Interviewer: What is the target, and where does the binder sit?

Designer: It is the VWFD domain of vitellogenin-3 from Caenorhabditis elegans. The site combines strands carrying hydrophobic side chains with loops rich in charged residues. Every structure here is a prediction, and each effect on binding comes from calculation rather than measurement.

Interviewer: The target sequence is: ATCKVGQSEVSTFDNVIYRAPLTTCYSLVAKDCSEQPRFAVLAKKINKNSEELLVKVVRREEEIVVKKSDDKFLVKVDEKKVNPTELEQYNIEILGDNLIVIRLPHGEVRFDGYTVKTNMPSVASQNQLCGLCGNNDGERDNEFMTADNYETEDVEEFHRSYLLKNEECE

The starting design, a 63-residue minibinder, is: RRRRRRLTRREQRRIAREFFREARRLNRQGRLTRASLALGLISMQQEGVDPDVIRAAFEEAAR

Predicted complex (target, then binder):
């Protein structure tokens, strides 16, 4: 299953489409919400007027931040810039000039500068996924589950619950 | 609608303090990573711990 998140629209793992404008604060796109989380994917706008995103992928051993600048991907791992020739050691791959692929324990993140796609195979149904991408349970008629574990029919309440506000963003 | 009860400020402070106590323990053992810290911080905000409470607990632990 694939979740797609752009600057204002989400298509969940279960193919529910809704409007969720990203801000300059990180939003939780998808996360392993089990008792021992193994990854999280976050995204924000680079600035208020940009369609381009900044993506953060947290794995057990690395915090990876990626953006596209001047038609190149700029990658930092644990706050240190990583040259393109060094990406393979971090299980990161650039395909052509247009796509960066970051591996997850049971899937991958694909990012083109504007849309982050999180691919989780069907066996990931044993993962307790949460975030803007939903839980990947194969059902389209379920209600949105907020970050604090309640169901809502209010899309704005749902997507706001995954916003990671702080003093430096808006 | 089924709903988890919101945390009181006291509960939030307890959770944040316990988190940073454990983080400090792991750091002394050489087992704290930037990634594991980030995942824990994200999880606390998901549970309803306000960012101001997290920041205060971090500053308290750093002294």
């Amino acid at each position: 299953a694939t979740c797609k998140v752009g600057q204002s629209e989400v298509s969940t793992f279960d193919n529910v489409i809704y409007r969720a404008p990203l801000t300059t604060c990180y939003s939780l796109v998808a996360k392993d919400c089990s008792e021992q989380p193994r990854f999280a994917v976050l995204a924000k706008k680079i600035n208020k007027n940009s369609e381009e995103l900044l993506v953060k992928v947290v794995r057990r051993e690395e915090e990876i931040v990626v953006k596209k600048s001047d038609d190149k991907f700029l990658v930092k791992v644990d706050e240190k810039k990583v040259n393109p020739t060094e990406l393979e050691q971090y299980n990161i791959e650039i395909l052509g000039d247009n796509l960066i692929v970051i591996r997850l324990p049971h899937g991958e993140v694909r990012f083109d500068g504007y849309t982050v796609k999180t691919n989780m195979p069907s066996v990931a149904s044993q993962n307790q996924l949460c975030g803007l991408c939903g839980n990947n349970d194969g059902e389209r008629d379920n209600e949105f589950m907020t970050a604090d574990n309640y169901e809502t029919e209010d899309v704005e309440e749902f997507h706001r619950s995954y916003l990671l506000k702080n003093e430096e963003c808006e | 609608r089924r709903r988890r009860r919101r945390l009181t400020r006291r509960e939030q402070r307890r959770i944040a303090r316990e988190f940073f106590r454990e983080a400090r323990r792991l750091n002394r053992q050489g087992r704290l990573t930037r990634a594991s810290l980030a995942l824990g911080l994200i999880s606390m905000q998901q549970e309803g711990v306000d960012p101001d409470v997290i920041r205060a607990a971090f500053e308290e632990a750093a002294r």

Each trial changes the binder and is compared with the running best. What comes of R4->Q, I42->L and P51->Y?

Designer: The result is a poorer predicted binder. On helix 2, binder I42 rests against target K31, L42 and L164, while leucine, branched differently, loses K31. The new Q4 and Y51 gain contacts with target Y150 and N166 respectively. Altered packing at position 42 may be the cost, but it isn't isolated.

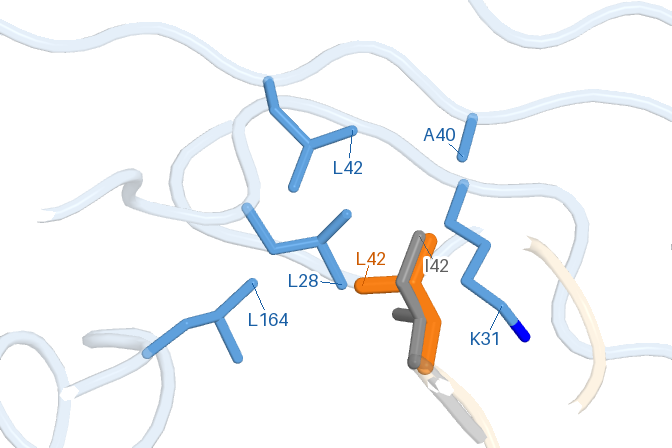
I42->L is shown near target K31, L42 and L164, with the old side chain gray, the new one orange and target residues blue. Each close-up shows one of several predicted models, with close polar atoms joined by dashes; some don't hold up in repeat predictions, and the text doesn't count them.

Interviewer: What about T33->Q and Q46->W?

Designer: That is a far poorer predicted binder, with no reliable placement on the target. Binder Q46 lies against target L28, K31 and A147 and hydrogen-bonds to K31, which bulky tryptophan may be unable to reproduce. Binder T33 only grazes target R60.

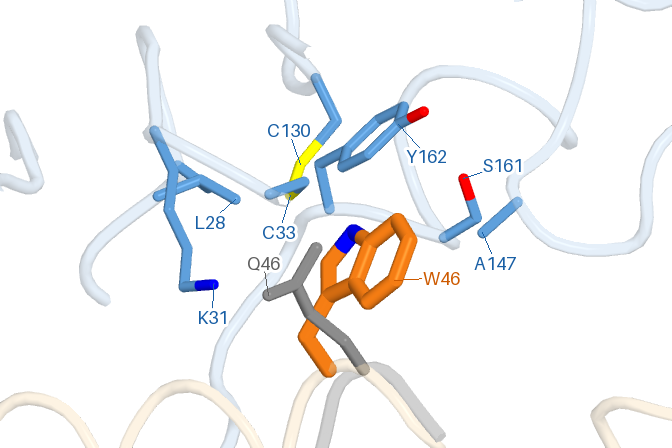
Q46->W is shown with target L28, K31 and A147.

Interviewer: And R1->Y, T33->Q and S43->F?

Designer: They make a poorer predicted binder. Phenylalanine cannot make serine's hydrogen bond to target K31 and finds no lasting contact instead. Binder Y1 gains a hydrogen bond to target N135, and Q33 stays peripheral. Losing the K31 bond may outweigh that gain.

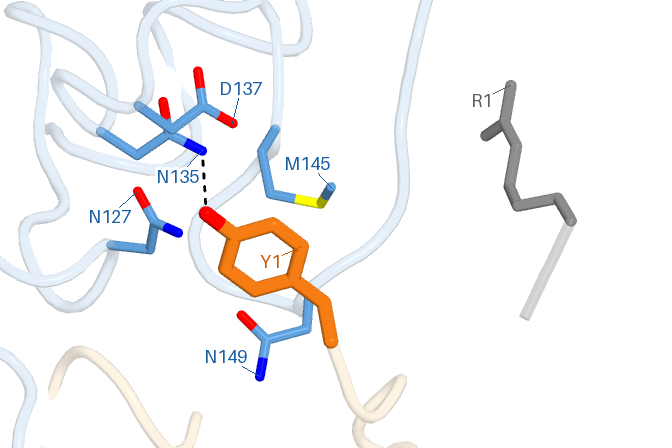
R1->Y appears near target N135 and M145, with the old binder overlaid on the new pose.

Interviewer: How do E22->R, L39->M and P51->A fare?

Designer: This is a far better predicted binder and becomes the running best. Binder M39 keeps leucine's contacts with target F39, A40 and V58 and adds P37, so its flexible chain may fit this hydrophobic patch more closely. On helix 3, A51 settles against target N166, where proline only brushed K165. Binder position 22 stays off the interface. The changes share the credit.

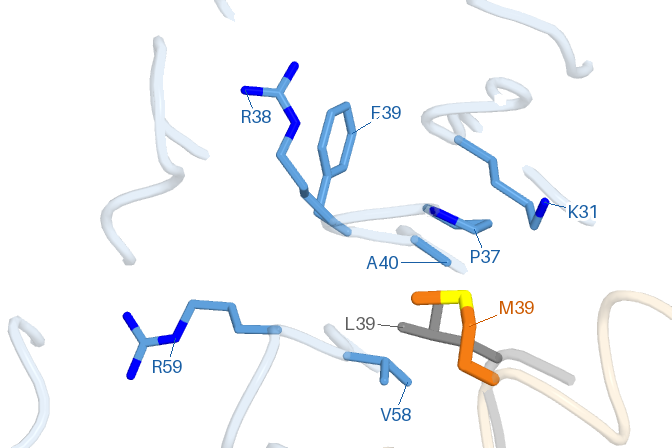
L39->M is shown with target P37, F39, A40 and V58.

Interviewer: From there, what do M39->L, Q45->R and A51->D do?

Designer: They give a far poorer predicted binder. Leucine loses target A40, while binder R45 keeps glutamine's contacts with target L164 and the K165 backbone. Binder D51 still meets target N166, but R55 loses its salt bridge to target E167. An acid near E167 may be unfavorable.

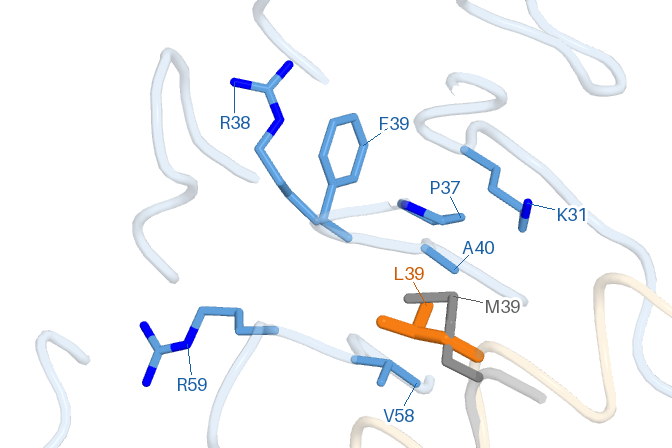
M39->L is shown beside target P37, F39, A40 and V58.

Interviewer: What happens with R3->Q, R4->K and A35->R?

Designer: The design is a far poorer predicted binder, and its position is uncertain. Binder A35, on helix 2, sits against target E61 and E62. Arginine would complement their charge, so I suspect it lacks room, though the two changes in the N-terminal tail could contribute.

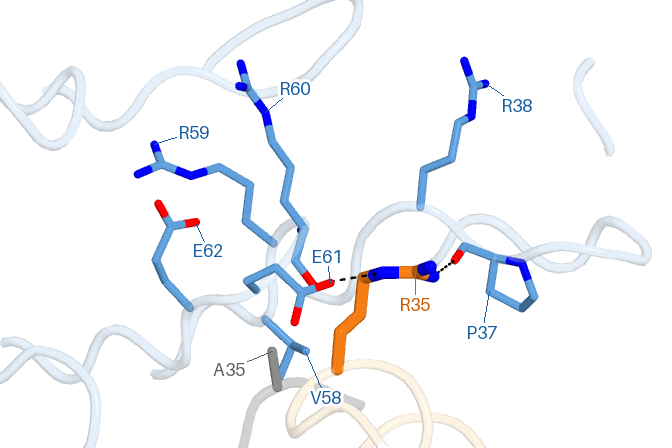
A35->R is shown with target R60, E61 and E62.

Interviewer: And R3->S with A51->Y?

Designer: It is a comparable predicted binder, so the running best stays. Tyrosine spreads across target K165, N166 and E167 and hydrogen-bonds to E167, but binder R55 loses its salt bridge there, perhaps an even trade. Serine gives up only a faint contact with target Y150.

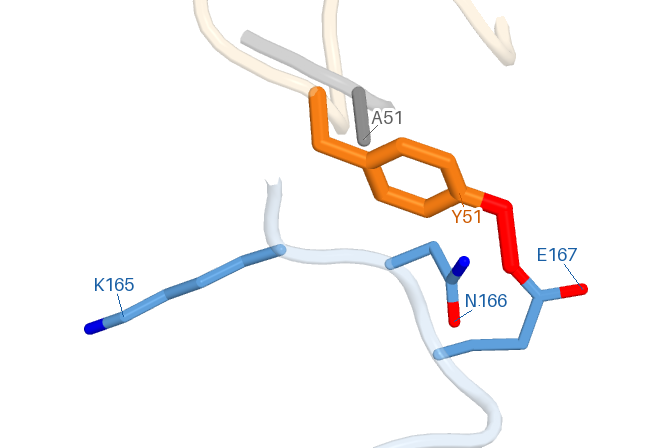
A51->Y is shown beside target K165, N166 and E167.

Interviewer: What about A35->K and S43->W?

Designer: Together they make a far poorer predicted binder, without a dependable bound structure. Lysine lengthens a side chain that sat against target E61 and E62, and tryptophan replaces the hydroxyl bonded to target K31. Either could crowd helix 2 off the site.

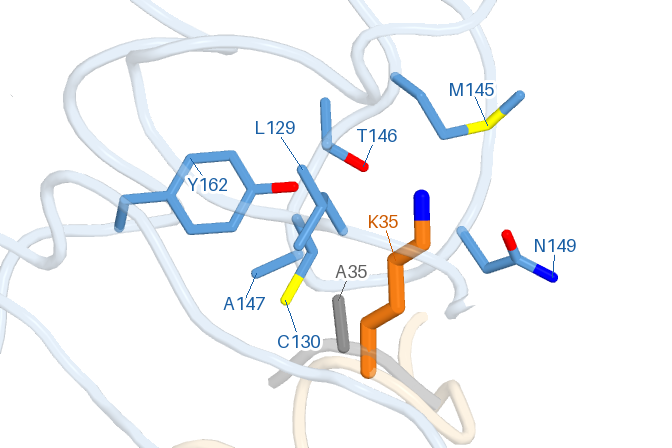
A35->K appears near target M145, A147 and Y162, with the old binder overlaid on the new pose.

Interviewer: How does I42->L do alongside A51->E?

Designer: That pair yields a far poorer predicted binder. Leucine again loses target K31, though it picks up L164. Glutamate keeps the contact with target N166, but binder Q45 loses its hydrogen bond to the target's K165 backbone. Both leucine's shape and the added charge are plausible causes.

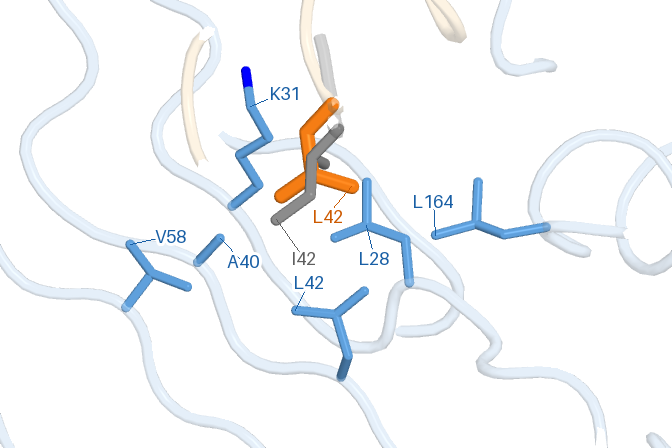
I42->L is shown with target K31, L42 and L164.

Interviewer: And R3->Q, Q45->E and R55->H?

Designer: As a predicted binder it is about the same, and the changes aren't kept. Binder E45 preserves the contacts with target L164 and K165, H55 replaces the salt bridge to target E167 with a hydrogen bond, and Q3 makes a backbone hydrogen bond with target Y150. Similar contacts may explain the similar outcome.

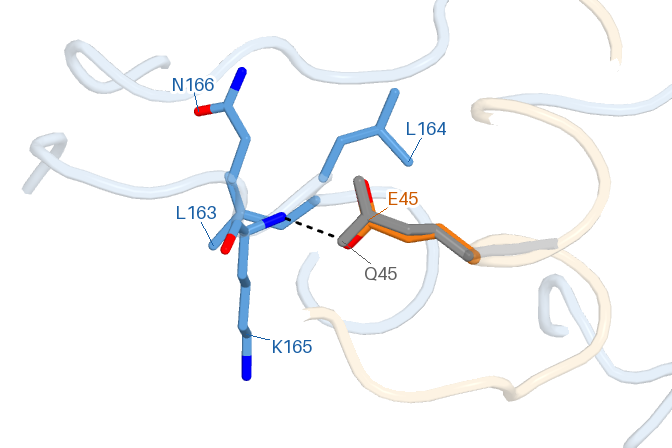
Q45->E is shown beside target L164 and K165.

Interviewer: What follows from R34->N, I42->Q and Q46->F?

Designer: A far poorer predicted binder, which cannot be placed with confidence. In the running best, R34 lies against target D78 and E79, and I42 and Q46 both touch target K31. Making position 42 polar while removing the hydrogen-bonding amide at 46 probably mismatches that surface.

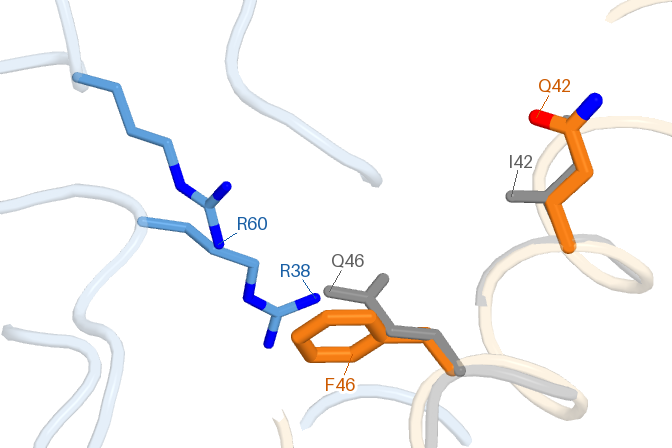
Q46->F and I42->Q appear near target R38 and R60, with the old binder overlaid on the new pose.

Interviewer: What about R2->N, A38->Y and A51->Y?

Designer: This one is a poorer predicted binder. Binder Y38 keeps target V58 and hydrogen-bonds to K56, but loses alanine's contact with E63. Binder N2 lets go of target N149, while Y51 stays on N166. Since Y51 appeared in a neutral trial, the ring at 38 seems a likelier cause.

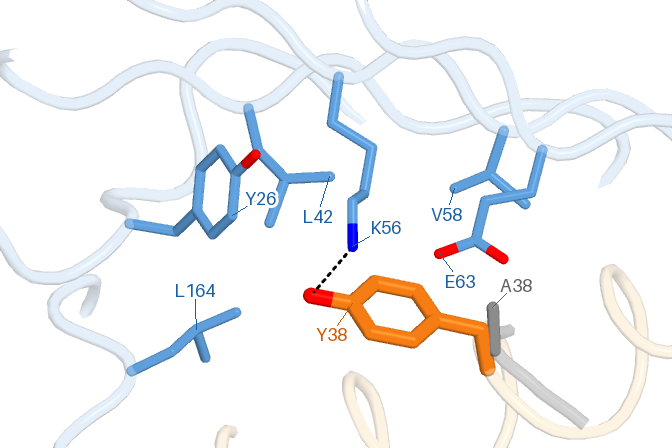
A38->Y is shown with target K56, V58 and E63.

Interviewer: And A38->S with D52->E?

Designer: That is a better predicted binder, and both changes enter the running best. Serine retains the contacts with target V58 and E63 and adds a hydrogen bond to E63 with little extra bulk. Binder E52 only skims target E167. The tail's R3 also gains salt bridges to target D148 and E157, so the hydroxyl may be only part of the reason.

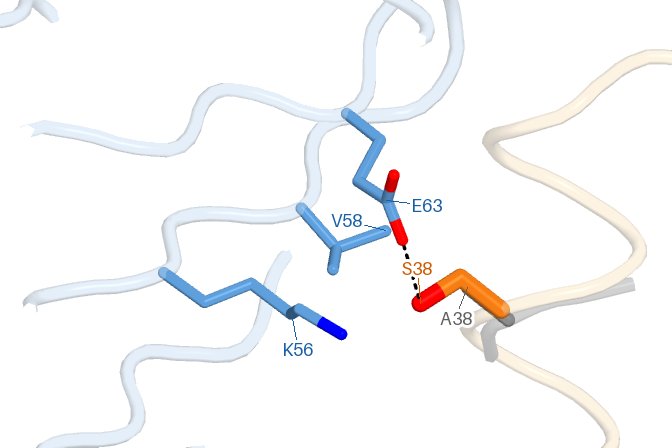
A38->S is shown beside target K56, V58 and E63.

Interviewer: How do R34->Y, M39->W and Q46->W turn out?

Designer: They produce a far poorer predicted binder. Both tryptophans touch more of the target, with binder W39 adding R38 and R59. But W46 loses the hydrogen bond to target K31, Y34 loses the salt bridge to target E79, and R3's bridges disappear. Broader contact apparently doesn't compensate.

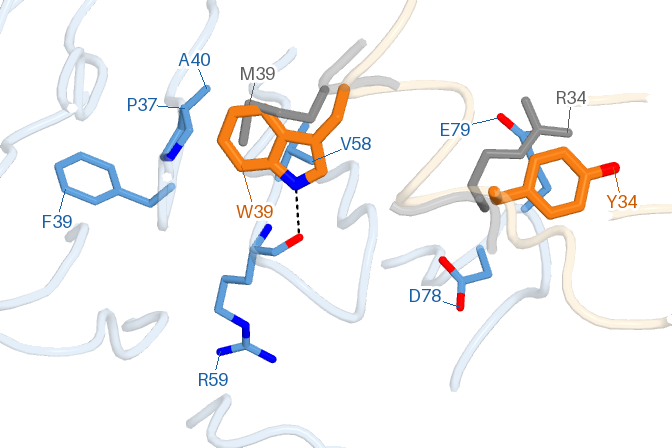
M39->W and R34->Y are shown with target F39, V58, R59, D78 and E79.

Interviewer: What about R2->E, Q29->E and R34->V?

Designer: The design is a slightly better predicted binder and becomes the running best. Valine keeps arginine's packing against target E63, D78 and E79 without the salt bridge. Binder position 2 still only brushes target N149, and 29 makes no lasting contact. The contacts don't explain this small gain.

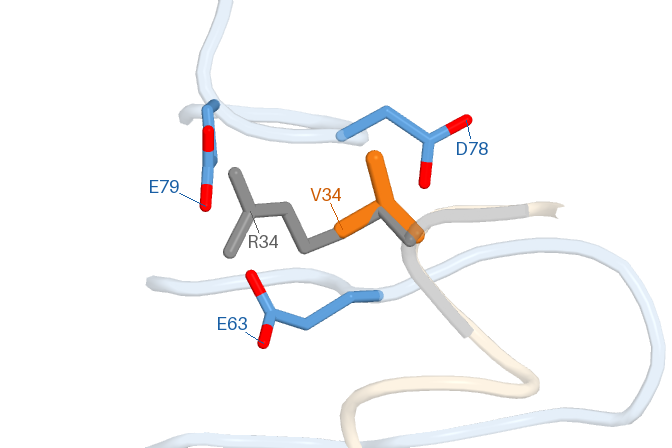
R34->V is shown beside target E63, D78 and E79.

Interviewer: And R3->Y with R55->N?

Designer: It is a poorer predicted binder. The arginines formed salt bridges, R3 with target D148 and E157 and R55 with target E167, whereas their neutral replacements hardly reach the target. Lost charge pairing is the likely reason.

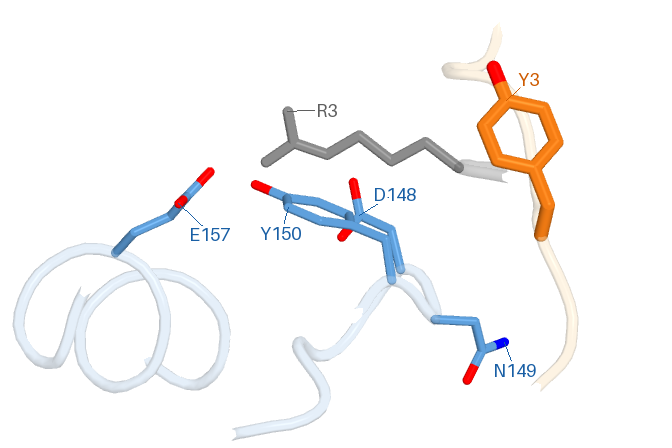
R3->Y is shown with target D148, N149, Y150 and E157.

Interviewer: What do R4->M and A35->H give?

Designer: A far poorer predicted binder. Histidine adds hydrogen bonds to target D78 and the backbone of R60 and E61. Methionine keeps the backbone bond with target D148 but loses the one to A147, and binder R3's salt bridges go too. The tail's losses or strain from a larger residue at 35 may outweigh the new bonds.

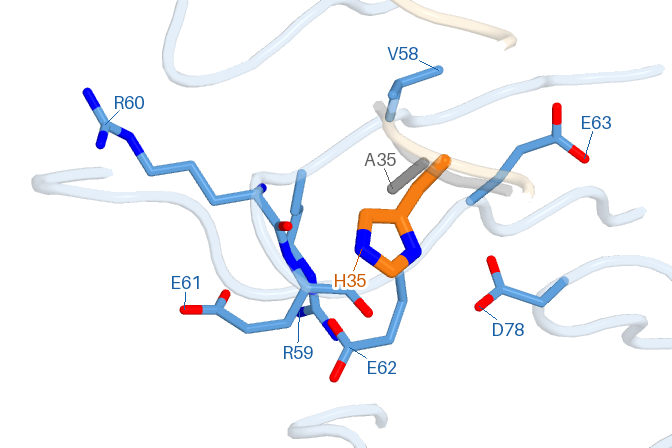
A35->H is shown beside target R60, E61, E62 and D78.

Interviewer: How about R3->E and I42->W?

Designer: The outcome is a far poorer predicted binder with no trustworthy bound arrangement. Glutamate would be expected to repel target D148 and E157, which arginine paired with. Tryptophan may also overfill isoleucine's place against target K31 and L42.

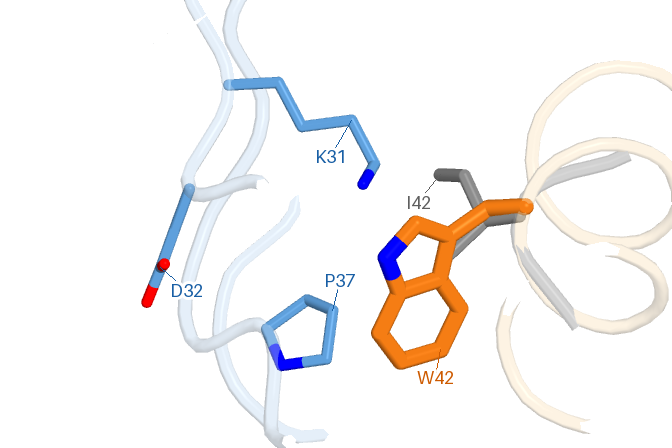
I42->W appears near target K31, D32 and P37, with the old binder overlaid on the new pose.

Interviewer: And A35->N, Q45->Y and A51->W?

Designer: These make a far poorer predicted binder, also without a reliable placement. All three enlarge side chains that touched the target, at E61 and E62, at L164 and K165, and at N166 respectively. Crowding at binder position 35 would fit its other variants, though none isolates it.

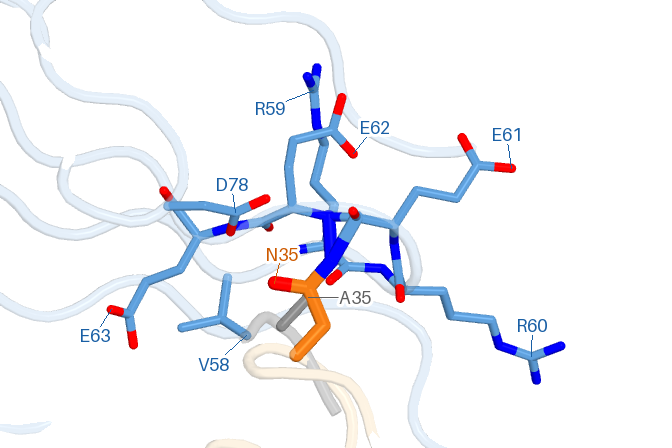
A35->N is shown with target R60, E61 and E62.

Interviewer: Which design is best overall?

Designer: The one carrying E22->R, L39->M, P51->A, A38->S, D52->E, R2->E, Q29->E and R34->V. It is a far better predicted binder than the start, with a confidently modelled interface.

Its sequence is: RERRRRLTRREQRRIAREFFRRARRLNREGRLTVASLSMGLISMQQEGVDAEVIRAAFEEAAR

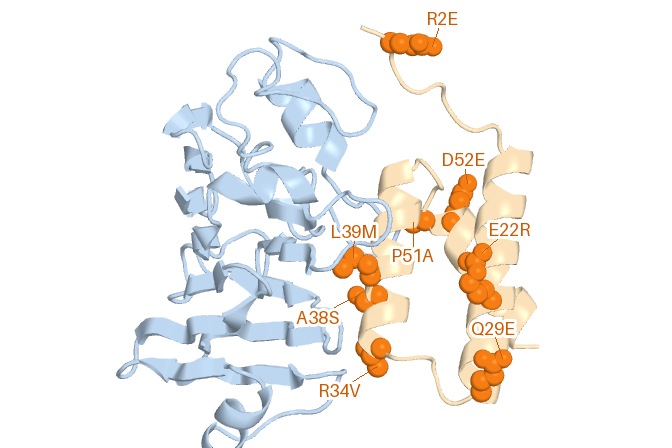
The whole final complex is shown with the target pale blue, the binder pale orange and side chains that differ from the start as orange spheres.

Interviewer: So what does this target want from a binder?

Designer: The changes came in groups, so preferences at single positions are inferences. Helix 2 carries the core of the interface. The predictions favor alanine at 35, a small hydrogen-bond donor such as serine at 38 facing target E63, methionine at 39 on the hydrophobic patch, and isoleucine at 42. They favor keeping the polar S43 and Q46 near target K31, while valine suffices at 34.

At the edges, they favor arginine at binder positions 3 and 55 near the target's acids, although histidine at 55 appears tolerated, and a tail whose R4 hydrogen-bonds to the target backbone. Glutamine or glutamate suits 45, and alanine suits 51, with tyrosine apparently tolerated. They disfavor designs with larger residues at 35, leucine or glutamine at 42, acids at 51, or aromatic rings along the contact face of helix 2, even when those rings add contacts.